Substitutions in an antibody Fv against a LuxR family protein

The target was a regulatory LuxR family protein from Rubrivivax gelatinosus.

Target sequence: MRAVAPRLETLSAREREVMAFVVAGHTSKEIARRLGISPLTVRKHRENLMRKLEVATTARLVALVGPRAGACG

Starting Fv, numbered sequentially along each chain: VH: QVQLQESGPGLVKPSETLSLTCTVSGFSVSSYDWSWIRQPPGKGLEWIGYIDSSGSTDFHSPLKSRVTISVDTSKNQFSLKLSSVTAADTAVYYCAKQKRNKNSLFILKLGFDYWGQGTLVTVSS VL: DIQMTQSPSSLSASVGDRVTITCRASENIGKFLAWYQQKQGKAPKLLLYAADNLEDGVPSRFSGSGSGTDYTLTISSLQPEDFATYFCQHNLIPPPTFGQGTKLEIK

Folding the sequences together gives this model.
């Protein structure tokens, strides 16, 4: 648990924004439209944030930081 | 037992600064994220801003230029200042604690699980 | 800002009724949604978080459902103490915003 907190602090403001939309279930196209940037740029932010959080999949990202994070038994 | 209590003047003149303090008992003010939320009489709720456990703040953008939120750890308090008030700032002001998932240390806010009783601040000549 | 719209704005119901209140977000909020009860003259009380998780101490007659943009609070059998105003609130990204409220009155 504590290992997640320091890694979260390395995320940029844009990466945190992208992370919130990803865990809410938005596609890269939807995020790009919302933020006024290209889908390629969104994918770069997504790759960077997932690398920084040491998660390989969106499902693991959602389990780590989503609204039900820590609800699994 | 967690308790939040707002205090401060109930009447503020136009153009002056509204100043409120929230006294926290039951938890350390430095361990959680805290918000100010207001409700004009008979109307809905508006989030004003927060201060997190690291001392970082963020504010609702229309209010940002007029709002300061700060913490006094020695008194276990956090405070709101809203400058240049008008009649539109008349409201019940609440302090509130941000709920966290028990296993999620820092990531996302889950709403507000503890609230003060609220204090009415009237802006009037 | 993400806008939260509640429906209906008010309703009258009798003790024992099943009551449903809806909340629509202006964009997908991914179940980052809370429900509050506010009695007149009191602070809001958290009922549900993450769309469908019951806060400790809240009676099981309260439940939540929904996903994406559309969410529902249900009271399965209305009790006298449930007459209040109910608010939804998203917490996906700052600023968190609230619905305009639904006033539940005794019939």
């Amino acid at each position: 648990m504590r290992a997640v907190a320091p890694r979260l602090e390395t995320l940029s403001a844009r990466e945190r924004e992208v992370m919130a939309f990803v865990v809410a279930g938005h596609t890269s196209k939807e995020i790009a439209r919302r933020l006024g940037i290209s889908p390629l740029t969104v994918r770069k932010h997504r790759e960077n944030l997932m690398r920084k959080l040491e998660v390989a999949t969106t499902a693991r990202l959602v389990a780590l930081v989503g609204p039900r994070a820590g609800a699994c038994g | 037992q967690v308790q939040l209590q707002e205090s401060g003047p109930g009447l503020v003149k136009p153009s002056e600064t509204l100043s409120l303090t929230c006294t926290v008992s039951g938890f350390s003010v430095s361990s959680y994220d805290w918000s100010w939320i207001r409700q004009p009489p008979g109307k809905g709720l508006e989030w004003i801003g927060y201060i997190d456990s690291s001392g970082s703040t963020d504010f609702h953008s229309p209010l940002k230029s007029r709002v300061t939120i700060s913490v006094d750890t020695s008194k276990n308090q956090f405070s709101l200042k809203l400058s240049s008030v008008t009649a539109a700032d008349t409201a019940v002001y609440y302090c509130a604690k941000q709920k966290r998932n028990k296993n999620s240390l820092f990531i996302l806010k889950l709403g507000f699980d503890y609230w003060g009783q609220g204090t009415l601040v009237t802006v009037s000549s | 800002d993400i806008q939260m719209t509640q429906s209906p704005s008010s309703l009258s119901a009798s003790v024992g009724d099943r009551v449903t209140i809806t909340c629509r977000a202006s964009e997908n909020i991914g179940k980052f949604l809370a429900w509050y009860q506010q009695k007149q003259g009191k602070a809001p009380k958290l009922l549900l978080y993450a769309a469908d998780n019951l806060e400790d101490g809240v009676p099981s007659r309260f439940s939540g459902s929904g996903s994406g943009t559309d969410y529902t609070l249900t009271i399965s059998s209305l009790q006298p103490e449930d007459f209040a105003t109910y608010f939804c609130q998203h917490n996906l990204i700052p600023p968190p915003t609230f619905g305009q409220g639904t006033k539940l009155e005794i019939k």

All structures were predicted, and every binding outcome was inferred from them rather than measured.

When introduced into the starting Fv, VH L105I had little effect on predicted binding. The CDR-H3 leucine had made no consistent contact, whereas isoleucine lay against target Val4 and Ala5. This packing brought no evident advantage, and the starting Fv remained the working design.

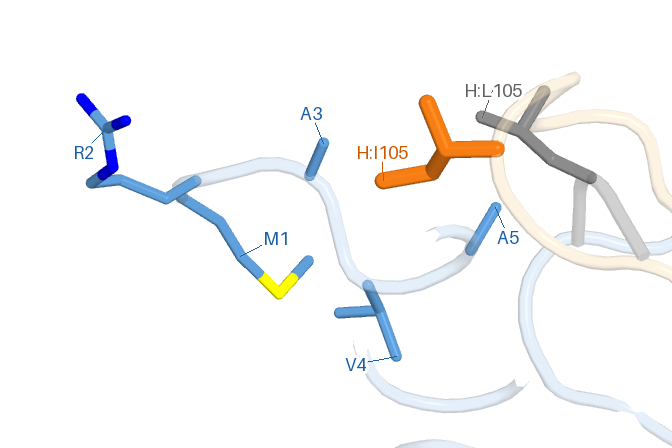
VH L105I is shown with the old side chain in gray, the new one in orange and target residues Met1 to Ala5 in blue. Each close-up shows one of several predicted models, with close polar atoms joined by dashes; the discussion ignores those that don't recur across predictions.

Predicted engagement of the target by the candidate combining VH I107L, VL G30Y and VL N53I waned. VH Ile107 had rested on target Leu8 and Met19, while VL Gly30 had grazed target Ala24 and Pro67, and VL Asn53 target Arg68. The candidate could not be placed reliably on the target, so no single substitution could be blamed, and none was kept.

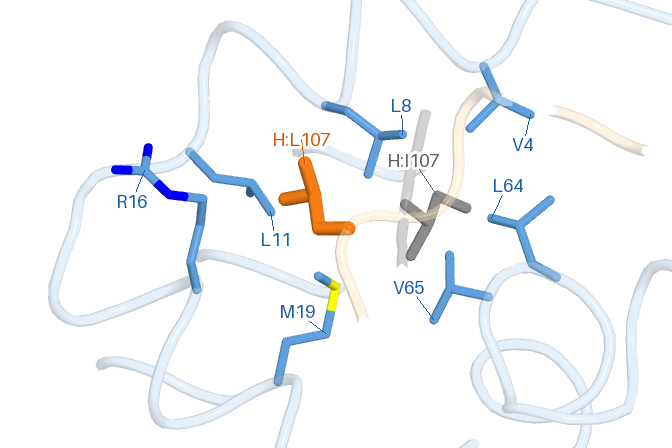
VH I107L is shown with target Leu8, Arg16 and Met19.

Carrying VL I93V, the binder was predicted to bind like the working design. Both side chains met target Phe21 from CDR-L3, suggesting that the extra carbon of isoleucine was dispensable. Isoleucine was retained.

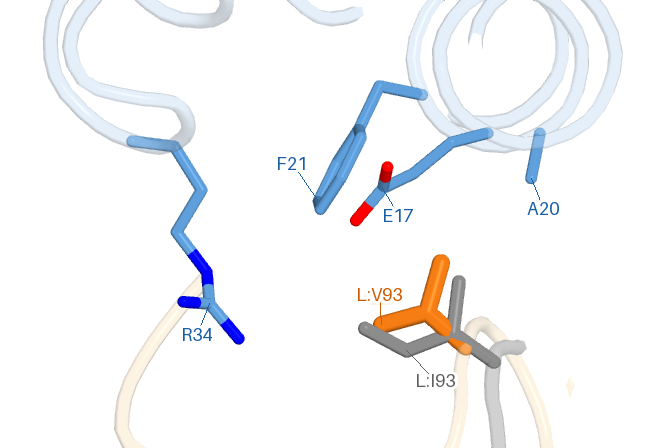
VL I93V is shown with target Glu17, Ala20, Phe21 and Arg34.

Introduced together, VH I107P, VH L108R and VL G30R impaired predicted binding and were discarded. VH Ile107 had contacted target Leu8 and Met19, VH Leu108 had lain against target Gly66, and VL Gly30 had only brushed the surface. Proline may have distorted CDR-H3, or the arginines may have fitted poorly, but the modelled complex was too uncertain to tell.

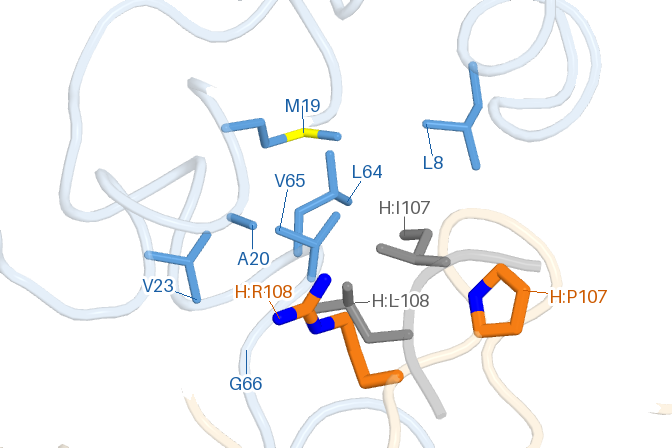
VH L108R and I107P are shown with target Leu8, Met19, Val65 and Gly66.

Modelled engagement by the VL N28K candidate intensified. In CDR-L1, asparagine had hydrogen-bonded to the backbone of target Ala24. Lysine instead bonded to the backbone of target Gly25 and lay against it, preserved the packing and backbone hydrogen bond with target His26, and formed a salt bridge with target Glu30. Its reach and positive charge probably explained the gain, which came despite VL Leu92 losing contact with target Phe21 in this model. The substitution was carried forward.

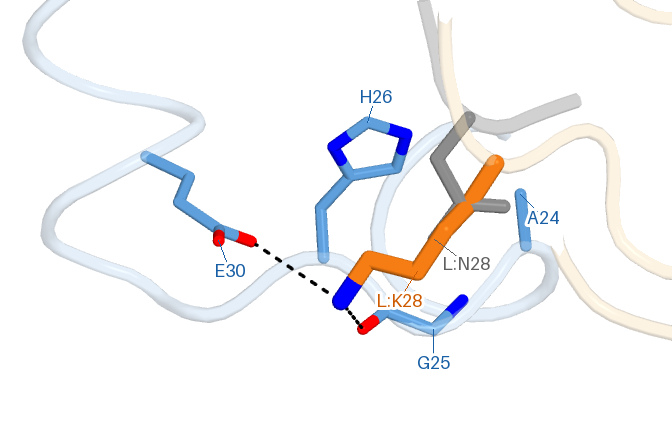
VL N28K is shown with target Ala24, Gly25, His26 and Glu30.

With VL K31D, the binder was predicted to bind better than the working design. The CDR-L1 lysine had held a positive charge near target Arg68, whereas aspartate packed against that arginine and formed a salt bridge, apparently turning repulsion into attraction. Among other adjustments, VL Ala50 gained a backbone hydrogen bond with the same arginine, and VL Glu27 added packing against target Arg34. This candidate became the working design.

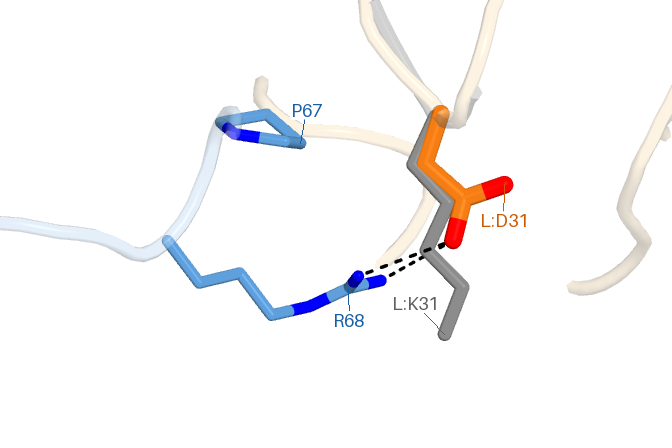
VL K31D is shown with target Pro67 and Arg68.

When introduced into this binder, VL F32M impaired predicted binding. The CDR-L1 phenylalanine had covered target Val23, Gly66 and Pro67. Methionine missed the glycine, although VH Leu108 picked up that contact. A broad, rigid ring probably suited this patch better than a flexible chain, and phenylalanine stayed.

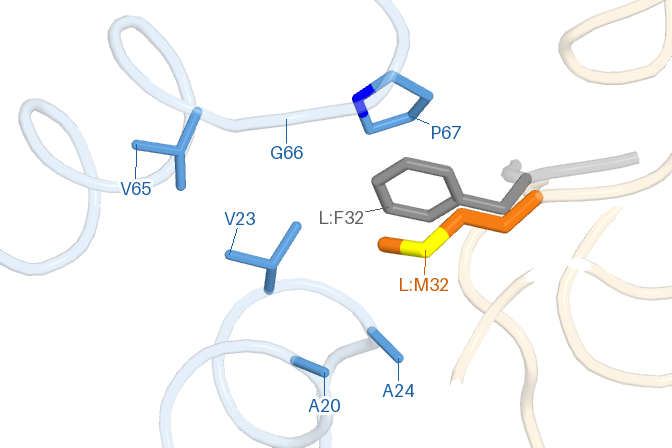
VL F32M is shown with target Val23, Gly66 and Pro67.

Computed engagement by the candidate bearing VH S31D, S53R and K109F intensified. These positions, in CDR-H1, CDR-H2 and CDR-H3 respectively, made no lasting target contact before or after. The Fv shifted on the target, however: VH Asn101 gained a hydrogen bond to the backbone of target Gly66, while VH Asn103 bonded to the backbone of target Leu64 and met target Val4. The benefit therefore seemed indirect and could not be assigned to any one substitution. All three were carried forward.

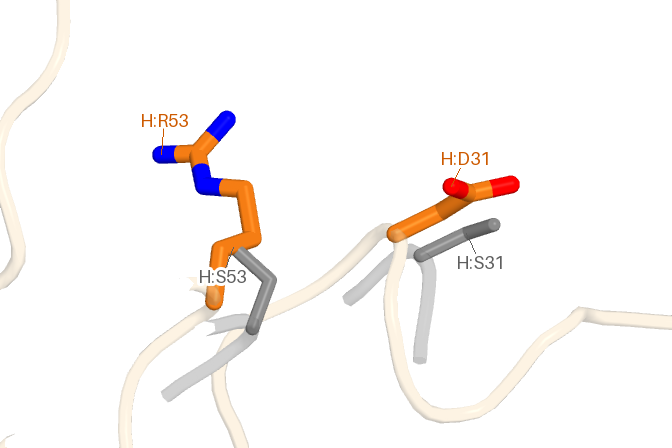
VH S31D and S53R are shown, with no target residue close enough to be drawn.

Carrying VL D31P, the binder was predicted to bind far worse than the working design. Proline settled against target Val23 and Pro67 but gave up the packing and salt bridge with target Arg68. VL Phe32 also lost target Gly66, and CDR-H3 lost packing against target Arg16 and Val65. Removal of the charge pair, perhaps compounded by a constrained backbone, was the likely cause. Aspartate was retained.

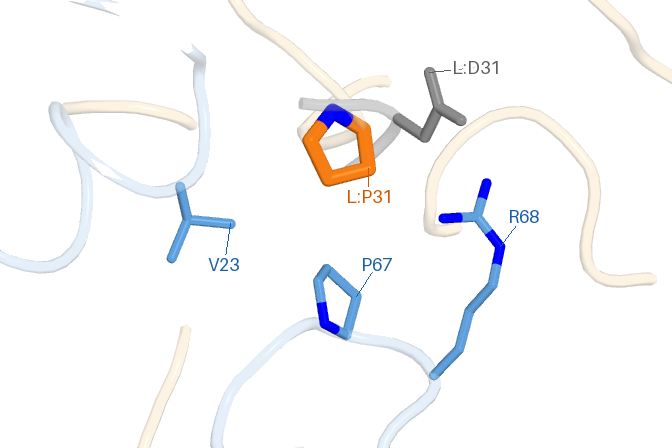
VL D31P is shown with target Val23, Pro67 and Arg68.

Introducing VL K28T impaired predicted binding. Threonine preserved the interactions with target His26 but lost the hydrogen bond to target Gly25 and the salt bridge with target Glu30. Like the original asparagine, it was shorter than lysine and uncharged, which supported the inference that reach and charge mattered here. Lysine stayed.

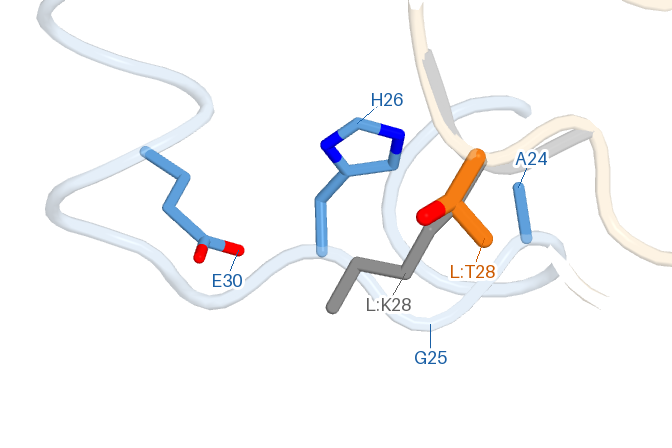
VL K28T is shown with target Gly25, His26 and Glu30.

Predicted engagement by the candidate combining VH N101I, VH N103H and VL D31S waned sharply. VH Ile101 exchanged the hydrogen bond to target Gly66 for packing against target Ala69 and Gly70. VH His103 lost the bond to target Leu64 and the contact with target Val4, and VL Ser31 merely skimmed target Pro67 and Arg68, with no salt bridge. The lost polar interactions plausibly explained the decline, although their shares could not be separated. The candidate was dropped.

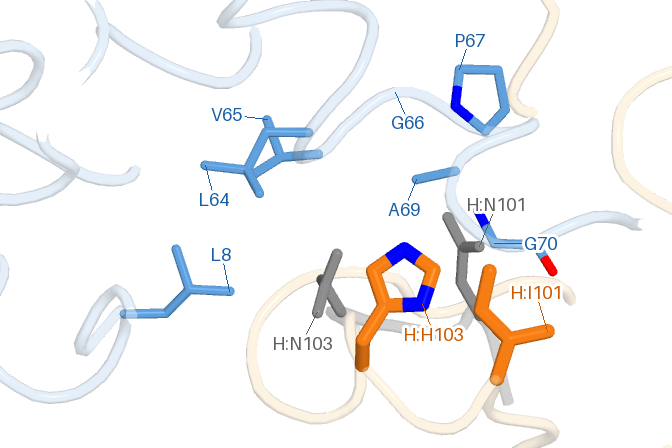
VH N101I and N103H are shown with target Leu64, Gly66, Ala69 and Gly70.

With VL N53S, the binder was expected to bind like the working design. The CDR-L2 asparagine had only a marginal contact with target Arg68, and its absence with serine apparently cost little. The substitution was not adopted.

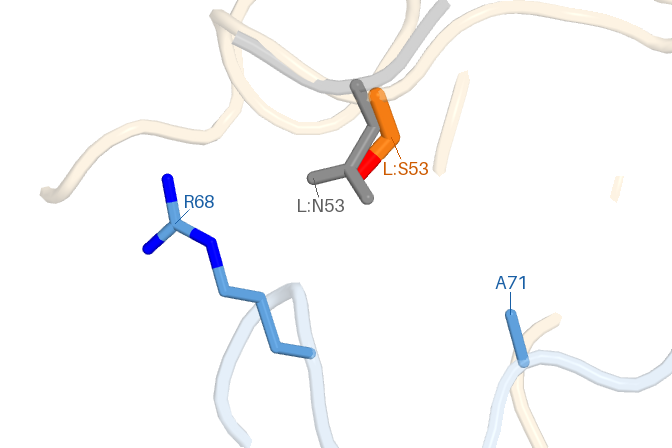
VL N53S is shown with target Arg68 and Ala71.

When introduced into the working design, VL L92F impaired modelled binding. Both side chains reached target Ala20, Phe21 and Ala24 from CDR-L3, so the local contacts did not explain the result. Elsewhere, VH Leu108 lost its packing against target Val65, as did VL Glu27 against target Arg34, hinting that the larger ring disturbed the wider fit. Leucine was kept.

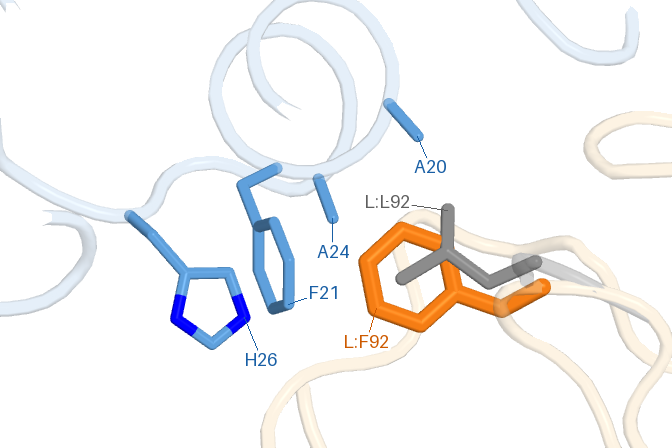
VL L92F is shown with target Ala20, Phe21, Ala24 and His26.

Computed engagement by the VH N101V candidate waned. Asparagine had hydrogen-bonded to the backbone of target Gly66, whereas valine, whose side chain cannot form such a bond, found no stable contact. This single substitution suggested that the amide mattered, consistent with the earlier candidate containing isoleucine here. Asparagine remained.

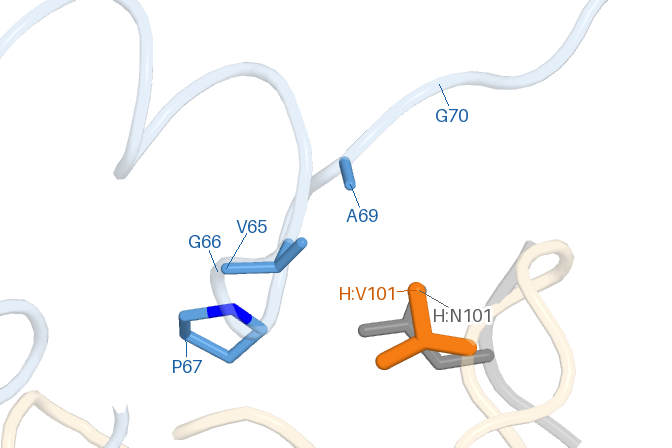
VH N101V is shown with target Gly66, Ala69 and Gly70.

Carrying VH I107W, the binder was predicted to bind like the working design. Isoleucine by then lay against target Arg16, and tryptophan did the same, while VL Leu92 lost contact with target Phe21. The position appeared to accept extra bulk without profiting from it, and isoleucine was retained.

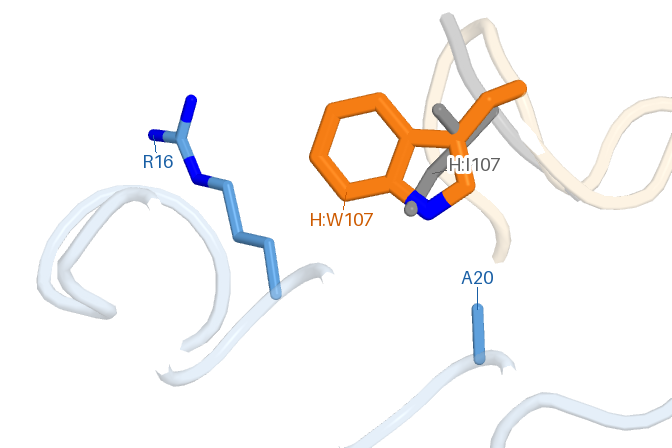
VH I107W is shown with target Arg16 and Ala20.

The best design overall carried VH S31D, S53R and K109F with VL N28K and K31D. It was predicted to bind far better than the starting Fv, and its interface was modelled with moderate confidence.

Final sequence: VH: QVQLQESGPGLVKPSETLSLTCTVSGFSVSDYDWSWIRQPPGKGLEWIGYIDRSGSTDFHSPLKSRVTISVDTSKNQFSLKLSSVTAADTAVYYCAKQKRNKNSLFILFLGFDYWGQGTLVTVSS VL: DIQMTQSPSSLSASVGDRVTITCRASEKIGDFLAWYQQKQGKAPKLLLYAADNLEDGVPSRFSGSGSGTDYTLTISSLQPEDFATYFCQHNLIPPPTFGQGTKLEIK

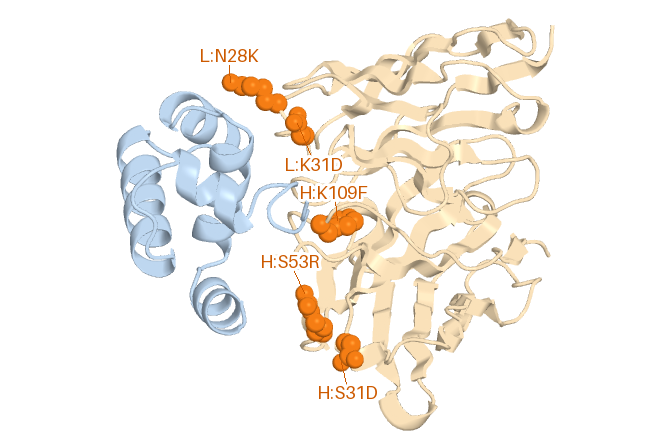
The final complex is shown with the target in pale blue, the binder in pale orange and the side chains that differ from the start as orange spheres.

Taken together, the predictions favored complementary charges on VL. The clearest preferences were a long, positive side chain at VL position 28, facing target Glu30, and an acidic one at VL position 31, facing target Arg68. VL Glu27 and Asp52 also formed salt bridges, with target Arg34 and Arg68 respectively, but were never varied. For nonpolar packing, the models preferred an aromatic ring at VL position 32, over target Val23, Gly66 and Pro67, and leucine at VL position 92, against the helical face bearing target Ala20, Phe21 and Ala24.

In CDR-H3, the predictions favored amides able to bond to the target backbone, at VH Asn101 and, less certainly, VH Asn103, alongside packing by VH Leu105, Leu108 and Leu110. VH Asp31, Arg53 and Phe109 were supported only as a group. Isoleucine at VH 105, tryptophan at VH 107, serine at VL 53 and valine at VL 93 were tolerated without gain. The models argued against lysine or proline at VL 31, short neutral residues at VL 28, methionine at VL 32, phenylalanine at VL 92 and nonpolar replacements for VH Asn101, as well as both combinations that altered VH Ile107 while enlarging VL Gly30.